Reshaping a nanobody against a Mesorhizobium DUF982 protein

The target, a DUF982 domain-containing protein or one domain of it: MSGIAYPGDLALLKQVFDRVCAEAGISVSSEQAERLSMTAMALFSDGEFDEAVLYERLRLVARSLPRKDRA

The starting nanobody: QVQLQESGGGLVQPGGSLRLSCSASGSTSGIYSMGWYRQALGKQRELVANIRSSGNAVYIDSVKGRFTISRDNAKNMVYLQMNSLKPEDTAVYFCNAGPPGLRSLAGEGGYWGQGTQVTVSS

Modelled complex:
């Protein structure tokens, strides 16, 4: 029993999401990743499937997320 | 551990409706996403809908406008209202509860129920 199928548009969204997280230093299982994921899902629901647009939008949101000042 | 229990499956005629429910119990503090996935005979398990604790949801195109996912965070329940059912919707429907981020859309790092059969047949 392998893998879960999902639409190609969602696969693209996940690929872009993972790239933005890696570039921004956001752990994919973190609260920051969850906050970013809500933006990603909203863009997808609005019908945005252009990779460059998704990347730019998510990158800007990732940069605006609060960083922890203390551990 | 998290235990998931689905209910609400059954046999319906095309055009009919069903409401699936899934309850999560156990150590539920790490659950950020809940979702419904389905597996038709001879096919791979596929995403149907996923909802975040915020209420933010996605659906695959084939169910948009017909299915609605909803969530009661206080009760750790997720629901799938399935309207205008078609023979193509026939499958075992599985509940999944998973971590933050988007990996839960792929069913990664989470918990699965045993599944409930939905059969749409005249």
């Amino acid at each position: 029993m392998s893998g879960i199928a999902y639409p190609g548009d969602l696969a693209l969204l996940k690929q872009v999401f993972d790239r933005v997280c890696a570039e921004a230093g956001i752990s994919v299982s973190s609260e920051q990743a969850e906050r970013l994921s809500m933006t990603a899902m909203a863009l997808f629901s609005d019908g945005e499937f252009d990779e460059a647009v998704l990347y730019e939008r998510l990158r800007l949101v990732a940069r605006s997320l609060p960083r922890k000042d203390r551990a | 551990q998290v235990q998931l229990q689905e209910s609400g499956g059954g046999l319906v005629q095309p055009g009919g409706s069903l409401r699936l429910s899934c309850s999560a119990s156990g150590s539920t503090s790490g659950i950020y996403s809940m979702g419904w996935y389905r597996q038709a005979l001879g096919k791979q398990r596929e995403l149907v809908a996923n909802i975040r604790s915020s209420g933010n949801a996605v659906y695959i195109d084939s169910v948009k406008g017909r299915f609605t996912i909803s969530r009661d965070n206080a009760k750790n329940m997720v629901y799938l209202q399935m309207n205008s059912l078609k023979p193509e919707d026939t499958a075992v429907y599985f509940c999944n509860a998973g971590p933050p981020g988007l990996r839960s859309l792929a069913g990664e790092g989470g918990y699965w129920g045993q599944g409930t059969q939905v059969t749409v047949s005249s």

The site combines the target's N-terminal loop around Ile4 with a helical surface bearing hydrophobic Leu13, Phe17, Met38 and Met41 and charged Lys14, Glu31 and Glu34. Numbering runs sequentially along each chain, not by an antibody scheme. All structures and binding outcomes here are computed, not measured. Each variant is made from, and compared with, the current lead.

True or false: Asn56Gln with Arg103His strengthens binding to the target.

Prediction: True, binding improves. In CDR2, Gln56 keeps the hydrogen bond to the target's Met38 backbone and adds packing against that residue. In CDR3, Arg103 only grazed the target's Lys14, whereas His103 rests against Lys14, Phe17 and Asp18, hydrogen-bonding to Asp18. Either swap could help, and both carry forward.

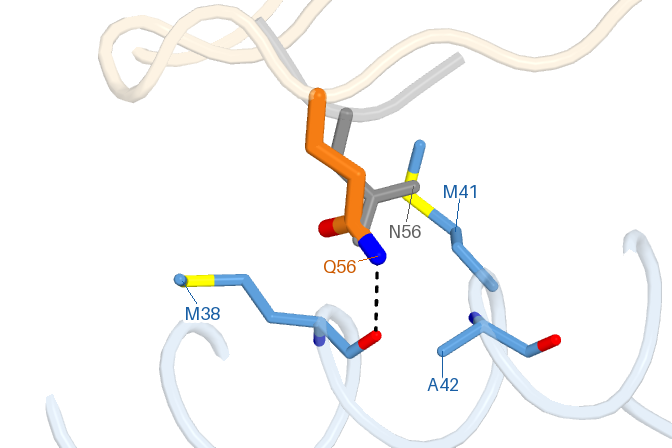
Asn56Gln (old side chain gray, new orange) beside the target's Met38, Met41 and Ala42 (blue). Only one of the repeated predictions is pictured each time, with dashes for its possible hydrogen bonds; the text goes by what most predictions agree on, which may be fewer bonds.

Is Ala57Val with Val58Ile worth making?

Prediction: Probably, yes; binding gains. In CDR2, position 57 loses its faint target contacts, and Ile58 keeps the target's Met41 but loses Phe44. Elsewhere, the binder's Arg45 and Ser54 pick up the target's Ile4 and Met38, respectively. The swapped residues' own contacts do not explain the gain. Both swaps carry forward.

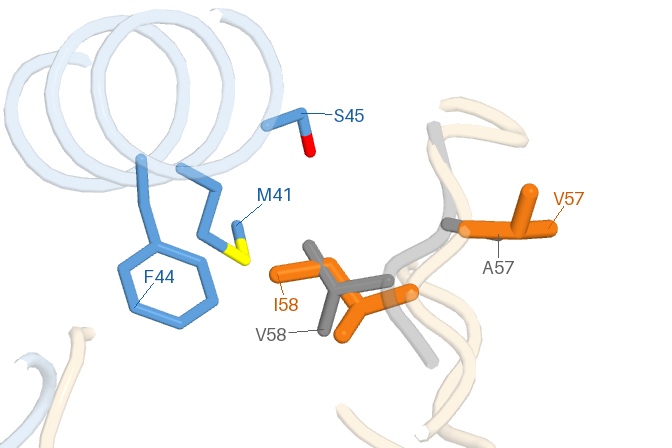
Ala57Val and Val58Ile near the target's Met41, Phe44 and Ser45.

Would Pro99Lys with Glu108Asp hurt the binder's grip?

Prediction: Yes, badly, and no reliable complex emerges. The lead's Pro99 has no consistent target contact but may brace CDR3. Its Glu108 forms a salt bridge with the target's Lys14, which the shorter aspartate might struggle to reach.

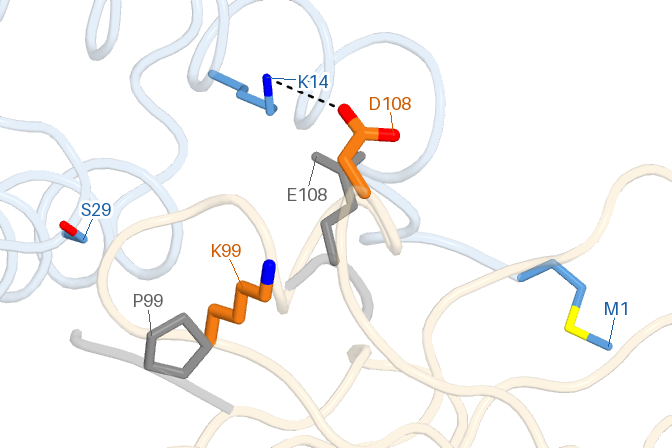
Pro99Lys and Glu108Asp with the target's Met1, Lys14 and Ser29.

How does Tyr32Leu with Gly101Pro affect binding?

Prediction: Very unfavourably, with the binder's placement uncertain. Leucine cannot reproduce the hydrogen bond from CDR1's Tyr32 to the target's Glu31. In CDR3, Gly101 bonds through its backbone to the target's Glu34, and proline, rigid and lacking an amide hydrogen, plausibly disrupts that.

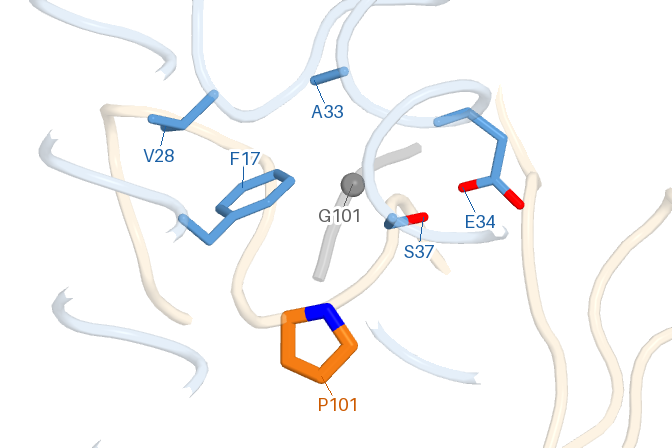
Gly101Pro overlaid on the lead's pose, near the target's Ala33, Glu34 and Ser37.

Is the Tyr32Lys, Gln56Leu variant the better binder?

Prediction: No, far worse. Lys32 trades tyrosine's packing and hydrogen bond for a salt bridge with the target's Glu31. Leu56 still touches the target's Met38 and Met41 but cannot hydrogen-bond to the Met38 backbone. An attractive new charge pair is apparently not enough.

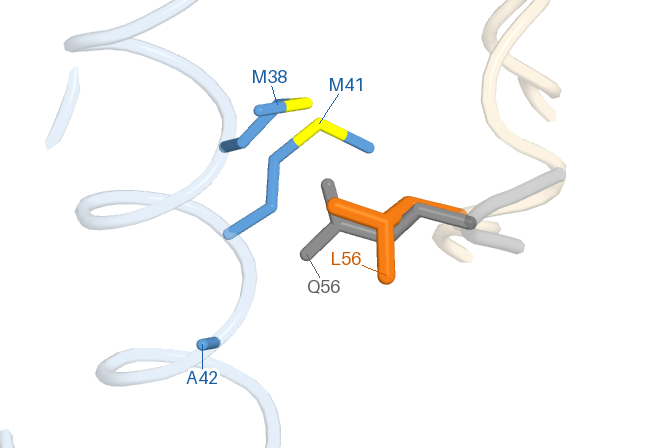
Gln56Leu beside the target's Met38, Met41 and Ala42.

True or false: Tyr32Asp with Gln56Ile strengthens binding.

Prediction: False; binding gets much weaker. Asp32 makes no lasting contact, and Ile56 retains the methionine packing without the hydrogen bond. The salt bridge between the binder's Arg52 and the target's Glu34 also disappears, so the damage may spread beyond the swaps.

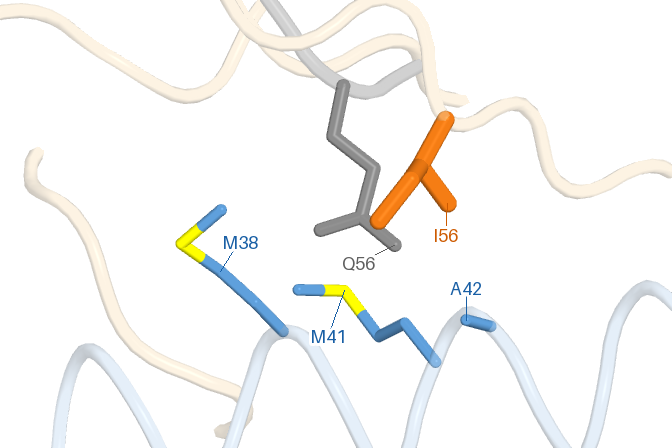
Gln56Ile beside the target's Met38, Met41 and Ala42.

Is Arg52Leu with His103Arg worth trying?

Prediction: Probably not; binding falls sharply. In CDR2, Leu52 stays against the target's Met41 but forfeits the Glu34 salt bridge. Arg103 gives up the target's Lys14 and Asp18, reaching Cys21, Val28 and the Ile26 backbone instead. The binder's Tyr32 also loses its contacts, and new backbone hydrogen bonds from CDR3 seem not to compensate.

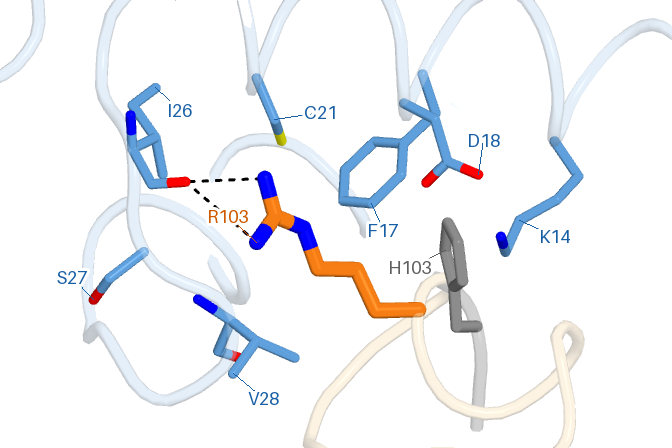
His103Arg among the target's Lys14, Phe17, Asp18, Cys21, Ile26 and Val28.

Would Gly101Arg with Leu102Tyr weaken the binder's hold?

Prediction: Yes, severely, leaving no dependable binding geometry. The lead's Leu102 nestles among the target's Leu13, Lys14, Phe17, Ser37 and Ala40, while Gly101 lies against Glu34. Two bulkier side chains may simply not fit here.

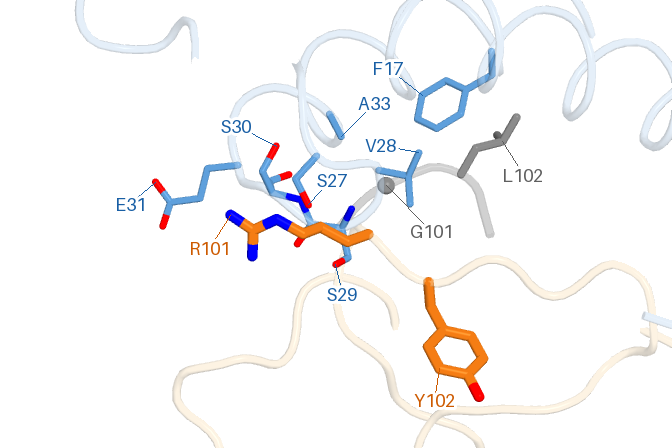
Gly101Arg and Leu102Tyr overlaid on the lead's pose, near the target's Phe17, Val28 and Ala33.

What is the effect of Tyr32Phe with Arg52Ser?

Prediction: Binding suffers greatly, and the complex cannot be modelled with confidence. Phenylalanine keeps the ring but lacks the hydroxyl for bonding to the target's Glu31. Serine has neither arginine's charge for the target's Glu34 nor its reach toward Met41.

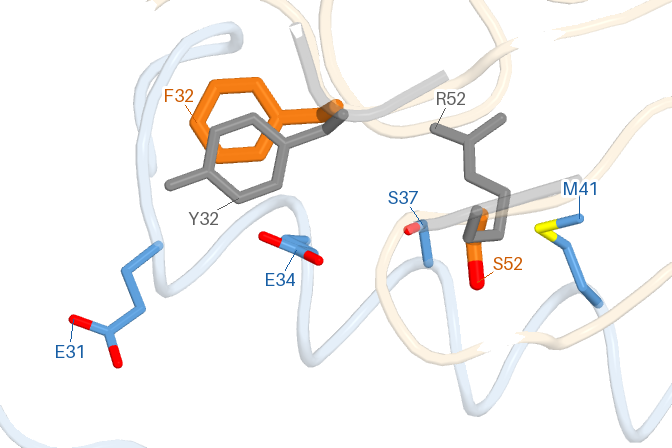
Tyr32Phe and Arg52Ser facing the target's Glu31, Glu34 and Met41.

Does the Gln56Met, Pro100His variant bind better?

Prediction: No, worse. Met56 adds contact with the target's Ala42 but loses the Met38 hydrogen bond. In CDR3, His100 exchanges the target's Ser29 for Glu31, which the binder's Tyr32 no longer touches. Every hydrophobic replacement of Gln56 so far accompanies a decline, suggesting that its amide matters.

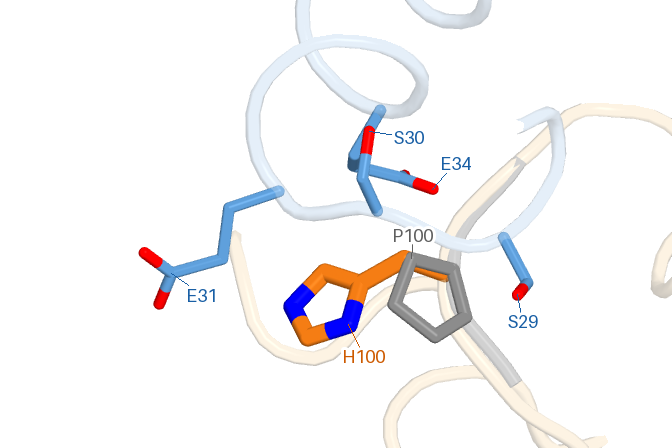
Pro100His beside the target's Ser29, Ser30, Glu31 and Glu34.

True or false: Ile58Leu with Gly101Arg strengthens binding.

Prediction: False; binding is far weaker and the arrangement unresolved. Leucine is a conservative substitute for Ile58, which touches the target's Met41. Suspicion falls more on Gly101, whose close backbone approach to the target's Glu34 may leave no room for a large side chain.

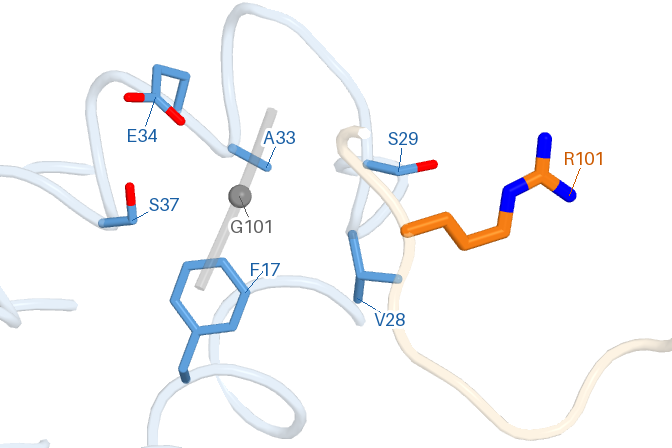
Gly101Arg overlaid on the lead's pose, near the target's Phe17, Val28 and Glu34.

How about Tyr32Asn with Arg52Ile: worth it?

Prediction: Probably not; binding drops steeply, with no trustworthy placement. Asparagine offers less surface than tyrosine to the target's Glu31 and Glu34. Isoleucine might suit the target's Met41, but it cannot pair with Glu34 as Arg52 does.

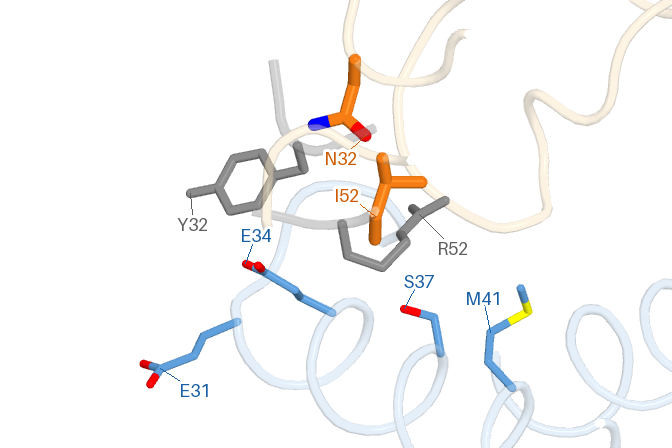
Tyr32Asn and Arg52Ile facing the target's Glu31, Glu34 and Met41.

Would Tyr32Glu with Ala106Tyr hurt the binder's grip?

Prediction: No, it would improve it. In CDR3, Ala106 touched only the target's Tyr6; Tyr106 spreads across Tyr6, Leu10 and Lys14 and hydrogen-bonds to the Leu10 backbone. That plausibly outweighs placing Glu32 near the target's like-charged Glu31 and Glu34, and losing some framework contacts with its Ala5. Neither swap is tested alone, and both carry forward.

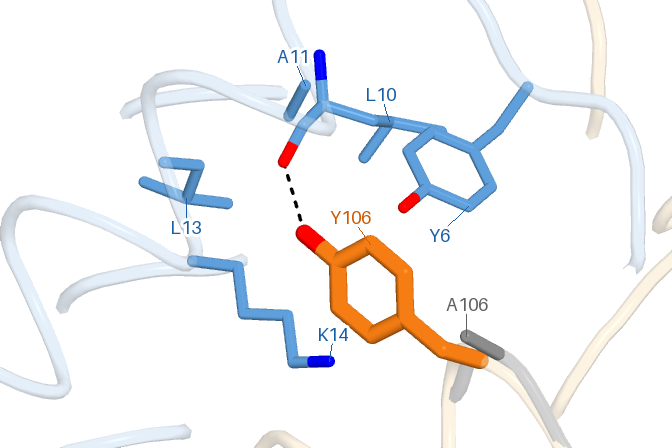
Ala106Tyr against the target's Tyr6, Leu10 and Lys14.

How does binding respond to Arg52Met with Leu102Ser?

Prediction: Very unfavourably, and no convincing complex forms. Methionine is long but uncharged, so it cannot keep the salt bridge to the target's Glu34. Small, polar serine would probably leave a gap where Leu102 meets the target's Leu13, Phe17 and Ser37.

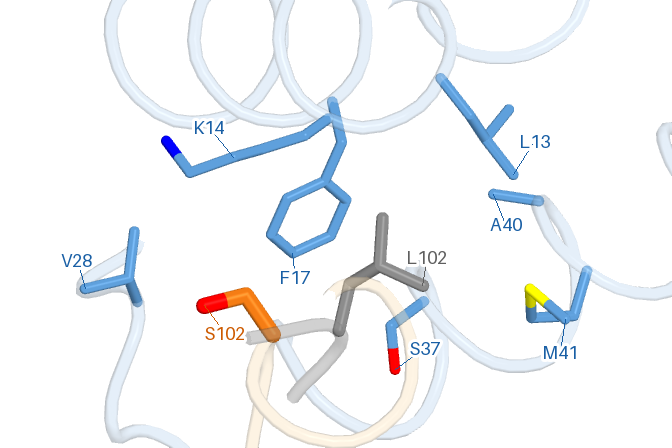
Leu102Ser among the target's Leu13, Phe17 and Ser37.

Is the Glu32Lys, Ile58Met variant the better binder?

Prediction: No, comparable, so the current lead stays. Lys32 removes the like-charge pairing but only brushes the target's Glu34. Met58 touches the target's Met41 and Phe44, as Ile58 does in this lead, while the binder's Gln56 loses Met41. Charge at position 32 seems to matter little here, unless the swaps offset each other.

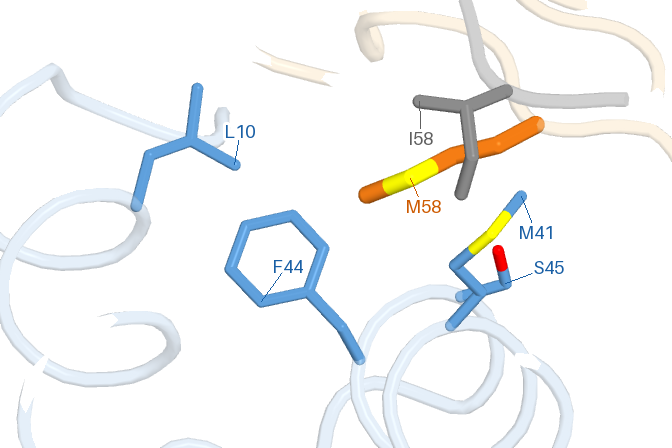
Ile58Met beside the target's Met41 and Phe44.

True or false: Glu32Asp with Arg52Ile strengthens binding.

Prediction: False; binding is much weaker, with its geometry in doubt. Aspartate keeps the negative charge near the target's glutamates, while isoleucine removes the positive partner of its Glu34. Losing Arg52 is the likelier cause, since every variant replacing it fares badly.

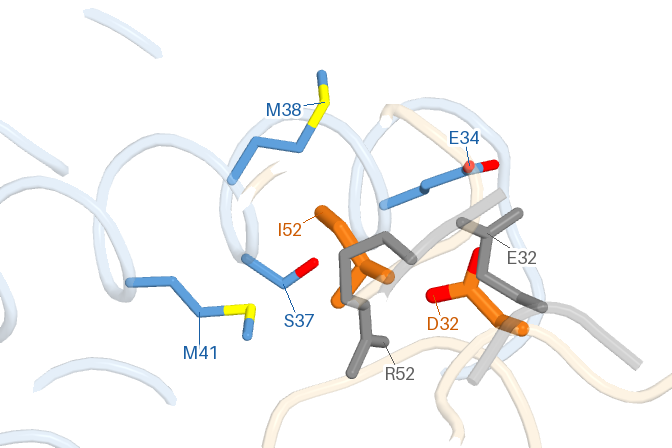
Glu32Asp and Arg52Ile near the target's Glu34, Met38 and Met41.

Is Pro100Val with Tyr106Ser worth making?

Prediction: Probably not; binding falls heavily, and the binder finds no clear position. Valine may loosen CDR3 where Pro100 meets the target's Ser30 and Glu34. Serine is too small to cover the target's Tyr6, Leu10 and Lys14 as Tyr106 does.

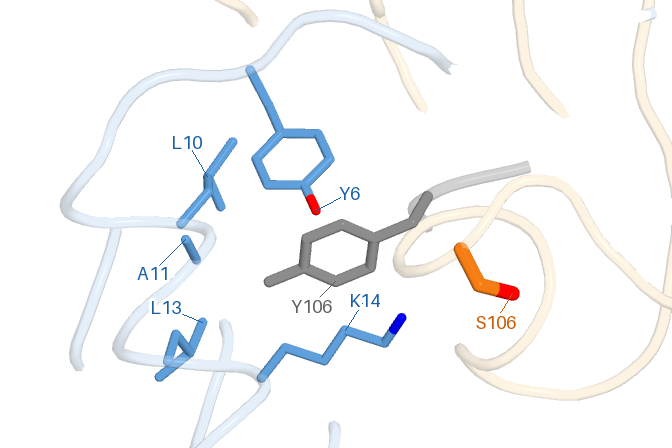
Tyr106Ser overlaid on the lead's pose, near the target's Tyr6, Leu10 and Lys14.

The best design overall carries Tyr32Glu, Asn56Gln, Ala57Val, Val58Ile, Arg103His and Ala106Tyr. It has a confidently modelled interface and is predicted to bind far better than the start.

Its sequence: QVQLQESGGGLVQPGGSLRLSCSASGSTSGIESMGWYRQALGKQRELVANIRSSGQVIYIDSVKGRFTISRDNAKNMVYLQMNSLKPEDTAVYFCNAGPPGLHSLYGEGGYWGQGTQVTVSS

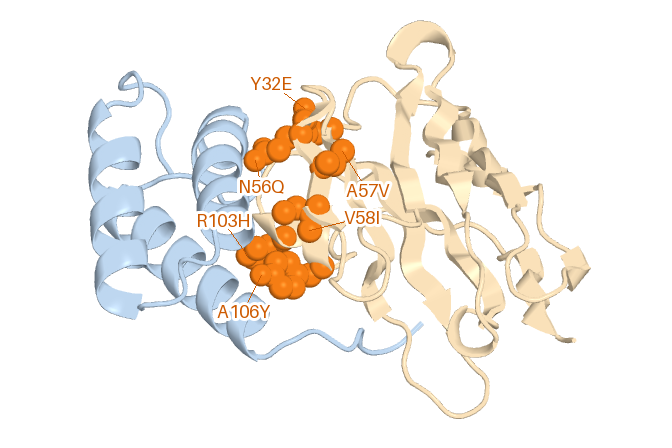
The final complex, with the target pale blue, the binder pale orange and side chains differing from the start as orange spheres.

What does this target want from a binder? Because swaps come in pairs, each preference is an inference. The predictions favor holding the target's Glu34 with both a positive side chain, Arg52, and the backbone of Gly101. They favor a medium-sized aliphatic residue, Leu102, against the target's Leu13 and Phe17. They also favor side chains that combine packing with a hydrogen bond: Gln56 at the target's Met38, His103 at Phe17 and Asp18, and Tyr106 along Tyr6, Leu10 and Lys14.

In support, the binder's Glu108 pairs with the target's Lys14, a hydrophobic residue at 58 covers Met41 and Phe44, and framework residues Tyr37, Arg45 and Trp112 surround Ile4. Position 32 appears flexible about charge. The predictions argue against neutralising Arg52, enlarging Gly101, resizing Leu102, shrinking Tyr106, replacing Pro99 or Pro100, or trading Gln56's amide for hydrophobic packing alone.